# Antibody Fv design against a YfhL family ferredoxin

The target is a bacterial YfhL family 4Fe-4S dicluster ferredoxin.

Target sequence: MALKITDTCINCDVCEPVCPNDAIYEGELIYEIDPKLCTECVGHFDKPQCQVVCPVECIPWDDDYQETQEELMAKSKRLQEERDAQDKEHDKEQDEDDD

Starting Fv, numbered sequentially along each chain: VH: QVQLVQSGAEVKKPGSSVKVSCKASGGTFSYFVISWVRQAPGQGLEWMGWIIALGGITNYAQKFQGRVIITADESSNTAYMELNSLKSEDTAVYYCAKVPPRSSSGGPRLSRRLLDIWGQGTMVTVSS VL: DIVLTQTPLSLPVSLGDQASISCRSSQSLLYYDGNNLLHWYLQKPGQSPKLLIYKASNRVSGVPDRFSGSGSGTDFTLKISRVEAEDLGVYFCSQAGRNYKFTFGAGTKLELK

Structure prediction before any mutation:
């Protein structure tokens, strides 16, 4: 299951840098989690690091995004493969016509 | 208003260790992300790692993984960087620097993905 | 890791010249909020680096308007319209867009001919 940040967030900034997949971003009022990028830290840590650091415990599991341990591990591997591919093929994005 | 003040210069022998301190004043130290960046004489900037003081969460550059230990003491508002197994190529100025907060009190909204306040630097010389 | 390539590494000038410094990133620095998270620092001799330009084109308060930053995606430029003596030093581009892993360009030394 992906994680979510609730409206009791105090914007203390500490959860954002600990996400191994850069899934946490600045929302309009509070920090938010992209469920397409959240692996619950499977593949990196035993526990979600954003939950560990949150001083007000405002980061529960999101029941709308239920995923098995096997699905989360596969997701983690896919995200890592995409990062590795970006590192190798970046030169082809050097176009003059960026809109 | 936030200031970072570092410990003084050190001369070390190869194979020894150094521990540099970085004391913060102003702001809420527990929420700071403190980075350590070094600069060898006449060279560029090299990121070593960072710490979130709350919880002691670290991220190290791969080059320094296994040799660097970054810690924080919330009671004294001080971060530390320890570099082990020193070599002559570790001779450098070592800086601490912090990430700006999401909300900028009284100032422009900077990105959090930069270093806005830097310490004065600590020269570490490694020689026989 | 995201590699930043600065050119030139040394830029000799006369006072009053226009200067232009390039920074090229190995990956796009366009962030989810539409900003390009590429920043410029100036390090004067004997000093710590100081933030000069943030988010590609925004001057920090107190930075003269002769400094301008531009670019997007992977290609960025810092320009100084009329170099003054106080502008001499080393210019670095920087980013931390993936997992707060900071990388820096190698630096461009702006120096008198």
């Amino acid at each position: 299951m992906a994680l979510k940040i609730t409206d009791t967030c105090i914007n203390c900034d500490v959860c954002e840098p600990v996400c191994p997949n850069d899934a946490i971003y600045e929302g309009e009022l509070i920090y938010e989690i992209d469920p397409k990028l959240c692996t619950e830290c499977v593949g990196h840590f035993d526990k979600p690091q954003c939950q560990v650091v949150c001083p007000v415990e405002c980061i529960p599991w999101d029941d709308d995004y239920q995923e098995t341990q096997e699905e989360l591990m596969a997701k983690s591997k896919r995200l890592q493969e995409e990062r590795d591919a970006q590192d190798k093929e970046h030169d082809k994005e050097q176009d003059e016509d960026d809109d | 208003q936030v200031q970072l003040v570092q410990s003084g210069a050190e001369v070390k022998k190869p194979g020894s260790s150094v521990k540099v301190s970085c004391k913060a004043s102003g702001g809420t130290f527990s929420y700071f992300v403190i980075s350590w960046v070094r600069q060898a004489p006449g060279q560029g900037l090299e990121w070593m790692g960072w710490i979130i003081a709350l919880g002691g969460i670290t991220n190290y550059a791969q080059k320094f993984q296994g040799r660097v230990i970054i810690t924080a003491d919330e009671s004294s508002n001080t971060a530390y960087m320890e570099l082990n197994s020193l070599k002559s190529e570790d001779t450098a100025v070592y800086y601490c620097a912090k990430v700006p907060p999401r909300s900028s009190s009284g100032g422009p909204r900077l990105s959090r993905r930069l270093l806005d306040i830097w310490g004065q630097g600590t020269m570490v010389t490694v020689s026989s | 890791d995201i590699v930043l390539t600065q050119t030139p590494l040394s830029l000799p000038v006369s006072l009053g010249d226009q200067a232009s410094i390039s920074c090229r990133s190995s990956q796009s620095l366009l962030y989810y909020d539409g900003n390009n998270l590429l920043h410029w620092y100036l390090q004067k001799p004997g000093q710590s680096p100081k933030l000069l330009i943030y988010k590609a084109s925004n001057r920090v308060s107190g930075v003269p308007d002769r400094f301008s930053g531009s670019g997007s995606g992977t290609d960025f430029t810092l320009k100084i319209s009329r170099v003054e003596a106080e502008d001499l030093g080393v210019y670095f581009c920087s980013q931390a867009g993936r997992n707060y892993k900071f990388t820096f360009g190698a630096g461009t030394k702006l120096e008198l001919k």

All structures and binding effects described here are computed predictions, not measurements.

## Mutant 1

With heavy S104L and R112S, the modelled interface deteriorates, and the starting Fv remains the working design. Heavy S104 has no steady contact, whereas R112 in CDR-H3 forms salt bridges with target D13 and E16. No reliable pose emerges, plausibly because serine lacks the charge and reach to pair with these acids.

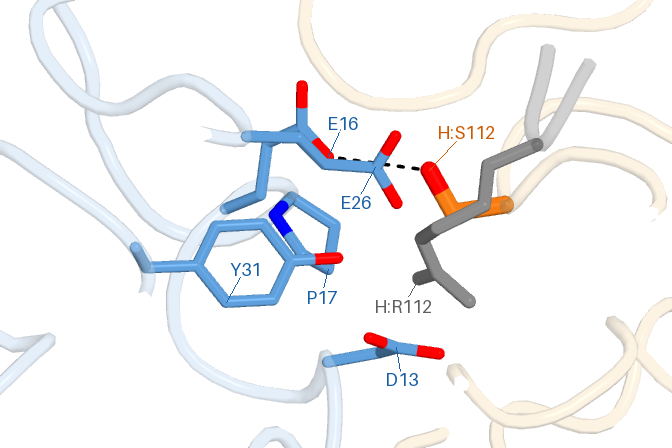
Heavy R112S near target D13 and E16, with the old side chain gray, the new one orange and target residues blue. Here and below, any dashes link polar atoms that lie close in one sampled model; the text counts only contacts that most of the models share.

## Mutant 2

Heavy R102P with light Q27P and Y100R scores far below the working design. Heavy R102 originally hydrogen-bonds to target N11, D13 and G27, pairs with E26 and rests against Y31. Light Q27 bonds to target D87, and light Y100 covers target E16 and P17. Proline cannot reproduce those side-chain bonds, but without a dependable pose the loss cannot be assigned to one substitution.

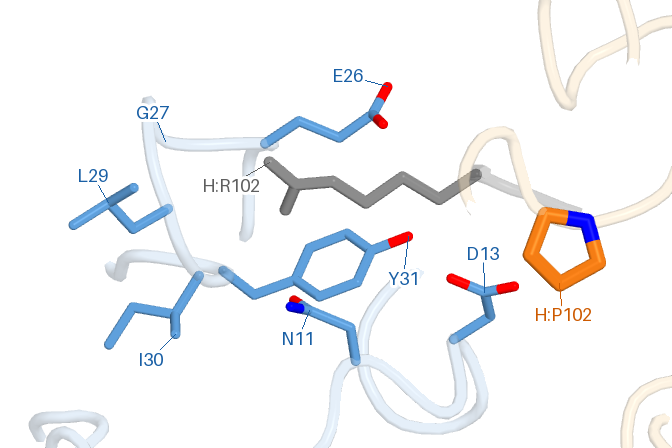
Heavy R102P, overlaid on the earlier pose, with target N11, D13, E26 and Y31.

## Mutant 3

Combining heavy V33W and R102H makes the modelled interface deteriorate sharply. Heavy V33 only grazes target P17, and the mutant has no convincing placement. Tryptophan may crowd that spot, while histidine, shorter than arginine and mostly neutral, is a poor salt-bridge partner for target E26.

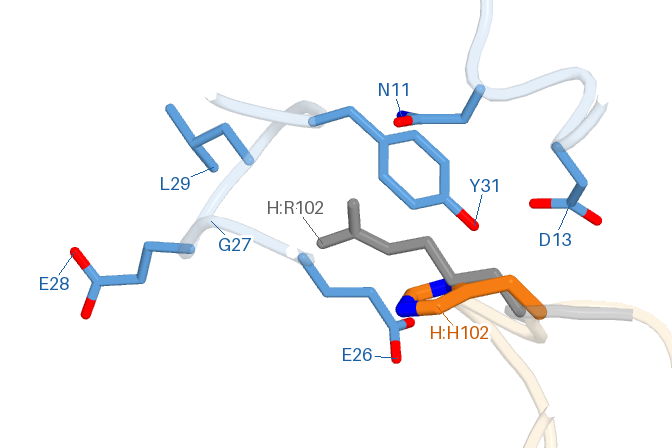
Heavy R102H, overlaid on the earlier pose, with target N11, D13, E26 and Y31.

## Mutant 4

The heavy Y31H and I57G mutant scores well below the working design. Heavy Y31 in CDR-H1 lies against target C12 and V14, and heavy I57 in CDR-H2 against target V18 and V53. The pose becomes uncertain, perhaps because both substitutions take nonpolar surface away from this hydrophobic patch.

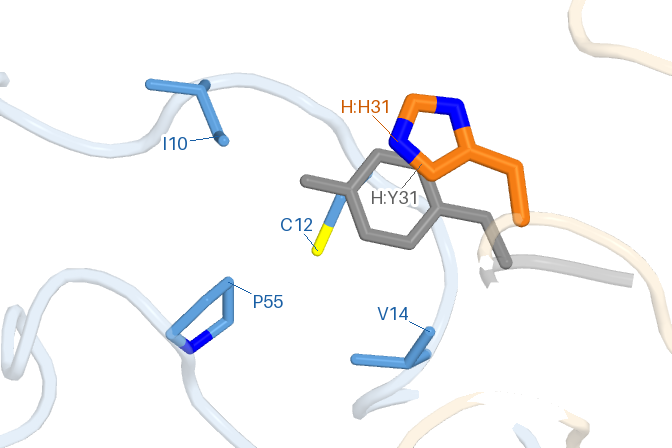
Heavy Y31H, overlaid on the earlier pose, with target I10, C12, V14 and P55.

## Mutant 5

Under heavy Y31A and R102I plus light Y31D, the modelled interface deteriorates badly. Alanine removes the ring covering target C12 and V14, and isoleucine removes the charge facing target E26. Light Y31 only brushes target E16, but aspartate there could repel it. No trustworthy pose is available to separate these explanations.

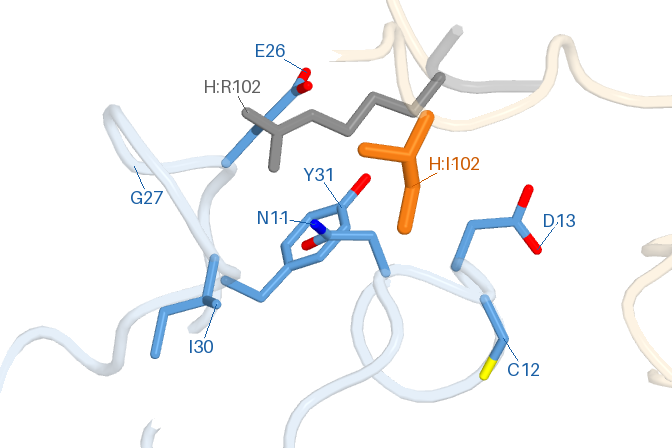
Heavy R102I with target N11, D13, E26 and Y31.

## Mutant 6

Heavy Y31A together with light Q27R scores far below the working design. Light Q27 meets a target helix, touching Q86 and hydrogen-bonding to D87. Arginine could in principle pair with that aspartate, yet the mutant finds no reliable pose. The missing heavy-chain ring is again a suspect.

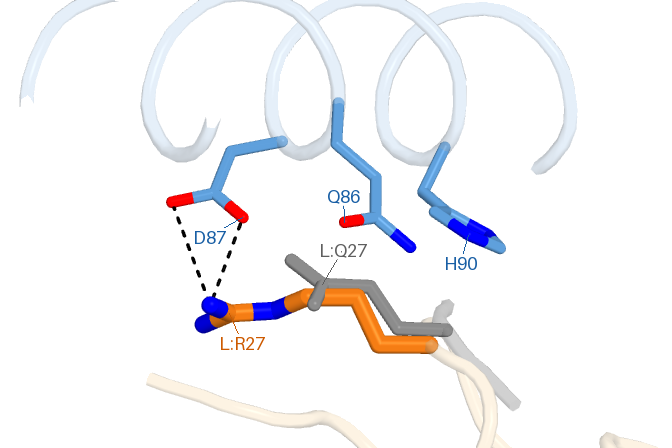
Light Q27R with target Q86, D87 and H90.

## Mutant 7

With heavy S30I and light Y100F, the modelled interface improves, and this mutant becomes the working design. Heavy position 30 skims target V14 before and after. Light F100 in CDR-L3 loses the hydroxyl bond to target E16 but still lies against E16 and P17, suggesting that the ring is what matters.

Neighbouring light N99 gains hydrogen bonds to target R83 and the C19 backbone, while heavy R113 loses its salt bridge with target D22. Neither substitution can be credited alone.

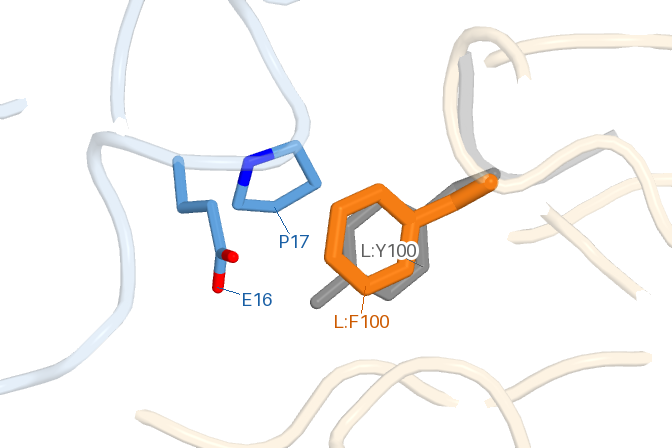
Light Y100F with target E16 and P17.

## Mutant 8

Heavy Y31W paired with light N99S scores far below the working design. The side chain of light N99 bonds to target R83 and the backbone of C19 and P20, a span that serine may be too short to cover. Tryptophan also adds bulk beside target C12 and V14. With the pose unresolved, either could be responsible.

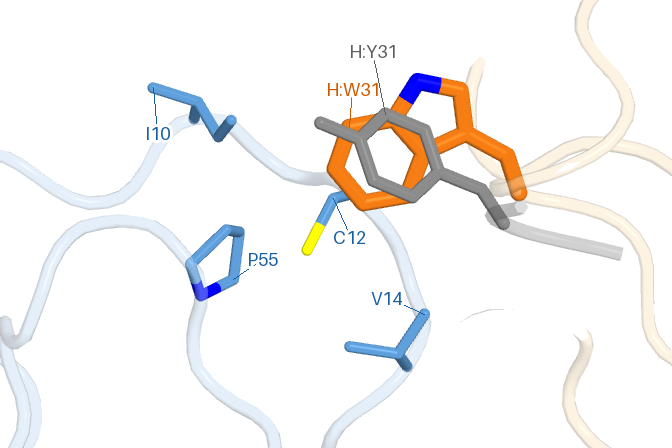
Heavy Y31W, overlaid on the earlier pose, with target I10, C12, V14 and P55.

## Mutant 9

When heavy Y31W and V33N are combined with light N99S, the modelled interface deteriorates severely. Asparagine puts a polar group where heavy V33 grazes target P17, but this does not restore a credible pose. The amide of light N99, with its hydrogen bonds, is still absent.

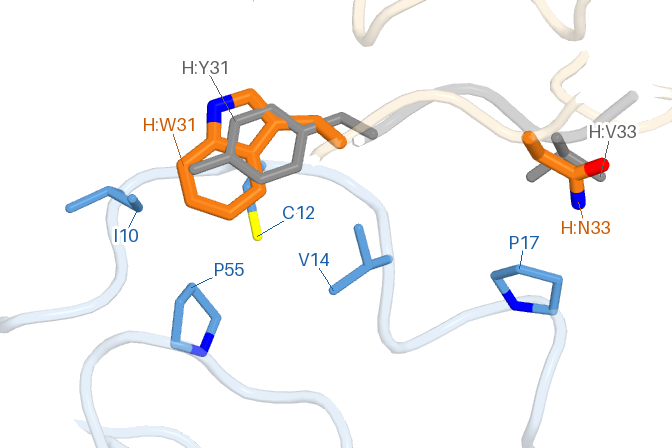
Heavy Y31W and V33N with target I10, C12, V14 and P17.

## Mutant 10

Heavy Y31W and V33N with light G97R score above the working design, and all are carried forward. The larger ring of heavy W31 keeps target C12 and V14 and reaches I10, extending the hydrophobic contact. Heavy N33 and light R97 remain marginal to target P17 and D22, respectively, and heavy R113 regains its salt bridge with D22.

This mutant differs from mutant 9 only in keeping light N99 and adding R97. N99S is therefore the likely cause of the losses in mutants 8 and 9, although R97 may also help here.

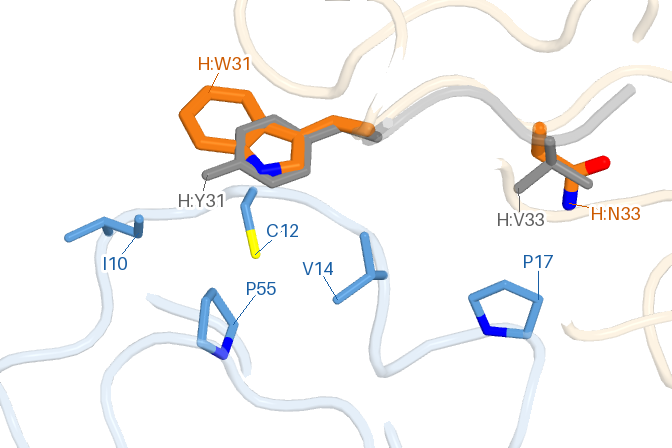
Heavy Y31W and V33N with target I10, C12, V14 and P17.

## Mutant 11

Heavy W50Y and light R97K leave the modelled interface about level, so the working design stays. Heavy W50 rests on target P17, whereas tyrosine hydrogen-bonds to its backbone, apparently an even trade. Light K97 keeps the positive charge and the faint contact with target D22.

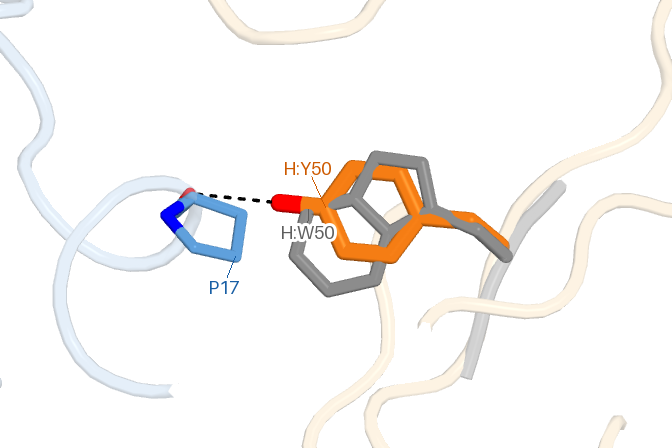
Heavy W50Y with target P17.

## Mutant 12

With heavy S105L and light Y32D, the modelled interface improves, giving a new working design. Neither new side chain contacts the target steadily, and light position 32 gives up its packing on target Y25 and its bond to the E26 backbone.

CDR-H3 takes over there: heavy R109 lies against target Y25, and heavy S111 hydrogen-bonds to target E26. Meanwhile, heavy R102 loses its salt bridge with E26 and a bond to the E28 backbone, and heavy R112 its bond to the D13 backbone. Removing the tyrosine may make room for the loop, but the substitutions are not tested separately.

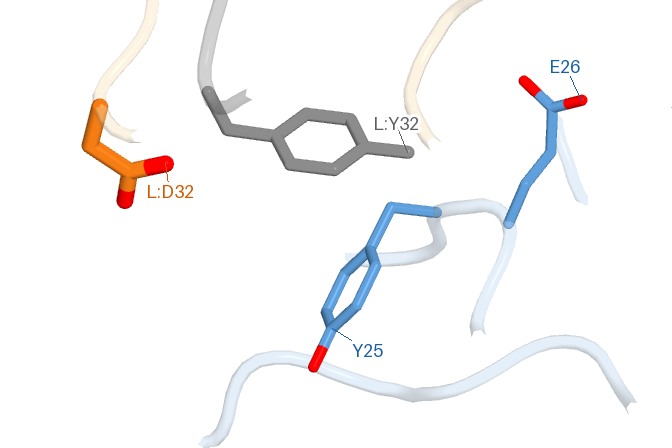
Light Y32D with target Y25 and E26.

## Mutant 13

Heavy L54I and R102A plus light N99Y score far below the working design. Heavy I54 keeps the contact with target V14. Heavy A102 holds target D13 but loses N11, E26, G27 and Y31, and the heavy S111 bonds to E26 vanish too.

Light Y99 lies against target V18, C19 and P20 and retains the backbone bond to D22, but the asparagine's side-chain bonds are gone. The new packing seemingly cannot offset the lost polar contacts.

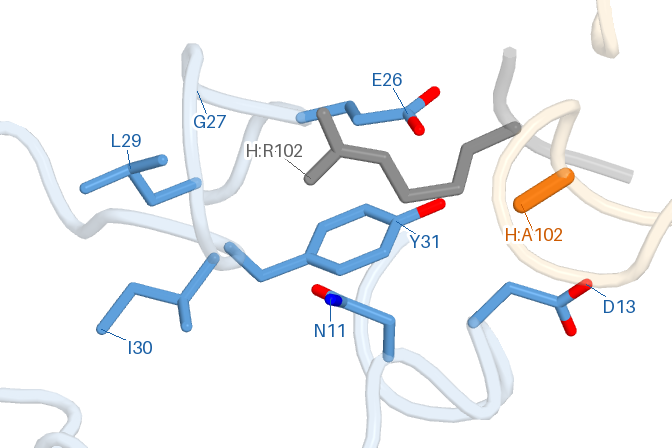
Heavy R102A with target N11, D13, E26 and Y31.

## Mutant 14

The modelled interface deteriorates greatly with heavy L110R and light R98S. Heavy position 110 bonds to target E26 through its backbone either way. Light R98, though close to the like-charged target R83, forms a salt bridge with D87 and a hydrogen bond to Q86. Serine loses both and merely brushes target D22.

Light Q27 and N99 also shed contacts with target Q86, P20 and R83, and light D32 comes near the like-charged target D34. Despite new bonds to the target D13 and P17 backbones, the weakened hold on the helix probably dominates.

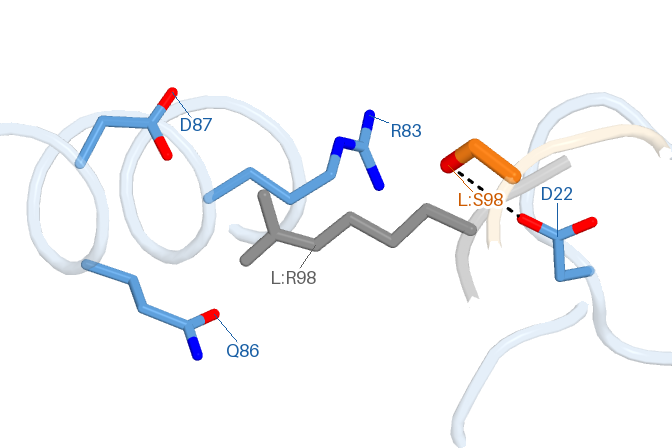
Light R98S with target D22, R83, Q86 and D87.

## Mutant 15

Heavy R112N alongside light R98Y scores well below the working design, with no dependable pose. Both replace an arginine with a neutral residue, removing the charges that pair with target D13 and E16 on the heavy side and D87 on the light side. This fits the losses in mutants 1 and 14.

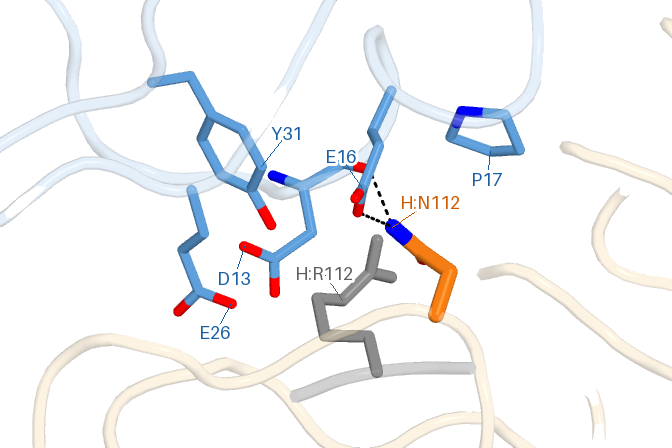
Heavy R112N with target D13, E16 and E26.

## Mutant 16

After heavy I52F, L54V and R109K, the modelled interface deteriorates steeply. Heavy I52 lies against target V14 and P17, heavy L54 against V14, and heavy R109 against Y25. Phenylalanine may be too bulky, valine too short, or lysine less suited to an aromatic face. The uncertain pose leaves this open.

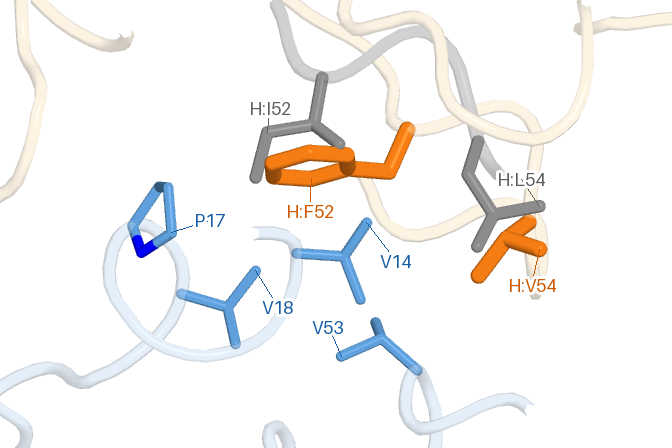
Heavy I52F and L54V with target V14, P17, V18 and V53.

## Final design

Mutant 12 is the best overall, scoring far above the start with a confidently predicted interface. It carries heavy S30I, Y31W, V33N and S105L, and light Y32D, G97R and Y100F.

Final sequence: VH: QVQLVQSGAEVKKPGSSVKVSCKASGGTFIWFNISWVRQAPGQGLEWMGWIIALGGITNYAQKFQGRVIITADESSNTAYMELNSLKSEDTAVYYCAKVPPRSSLGGPRLSRRLLDIWGQGTMVTVSS VL: DIVLTQTPLSLPVSLGDQASISCRSSQSLLYDDGNNLLHWYLQKPGQSPKLLIYKASNRVSGVPDRFSGSGSGTDFTLKISRVEAEDLGVYFCSQARRNFKFTFGAGTKLELK

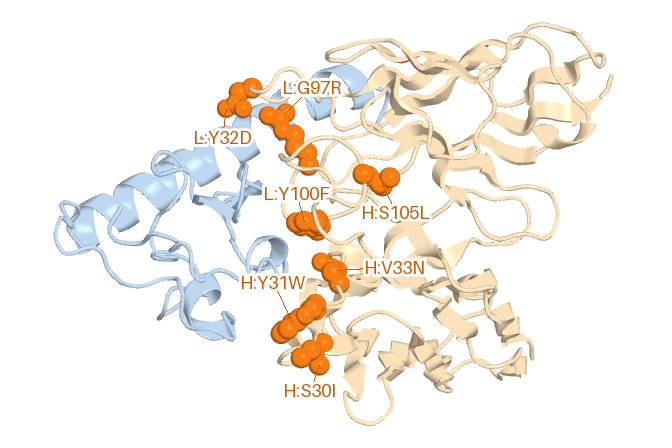
The whole final complex, with the target pale blue, the binder pale orange and side chains that differ from the start as orange spheres.

## What the target wants

The predictions favor nonpolar cover for target I10, C12, V14, P17, V18, V53 and P55. This comes from a large aromatic at heavy 31, aliphatic residues at heavy 52, 54 and 57, and rings at heavy 50 and light 100, where the hydroxyl appears dispensable.

For the acidic residues, they favor arginine: heavy R112 and R113 for target D13, E16 and D22, and light R98 for target D87. Heavy R102 supplies reach and hydrogen bonds around target N11 and G27, while heavy 109 to 111 engage target Y25 and E26. Amides suit light 99, facing the target C19 and P20 backbone, and light 27, facing target D87.

The predictions argue against replacing heavy R102 or R112, or light R98 or N99, and against shrinking heavy 31. Every mutant doing so scores lower, though each also carries other substitutions.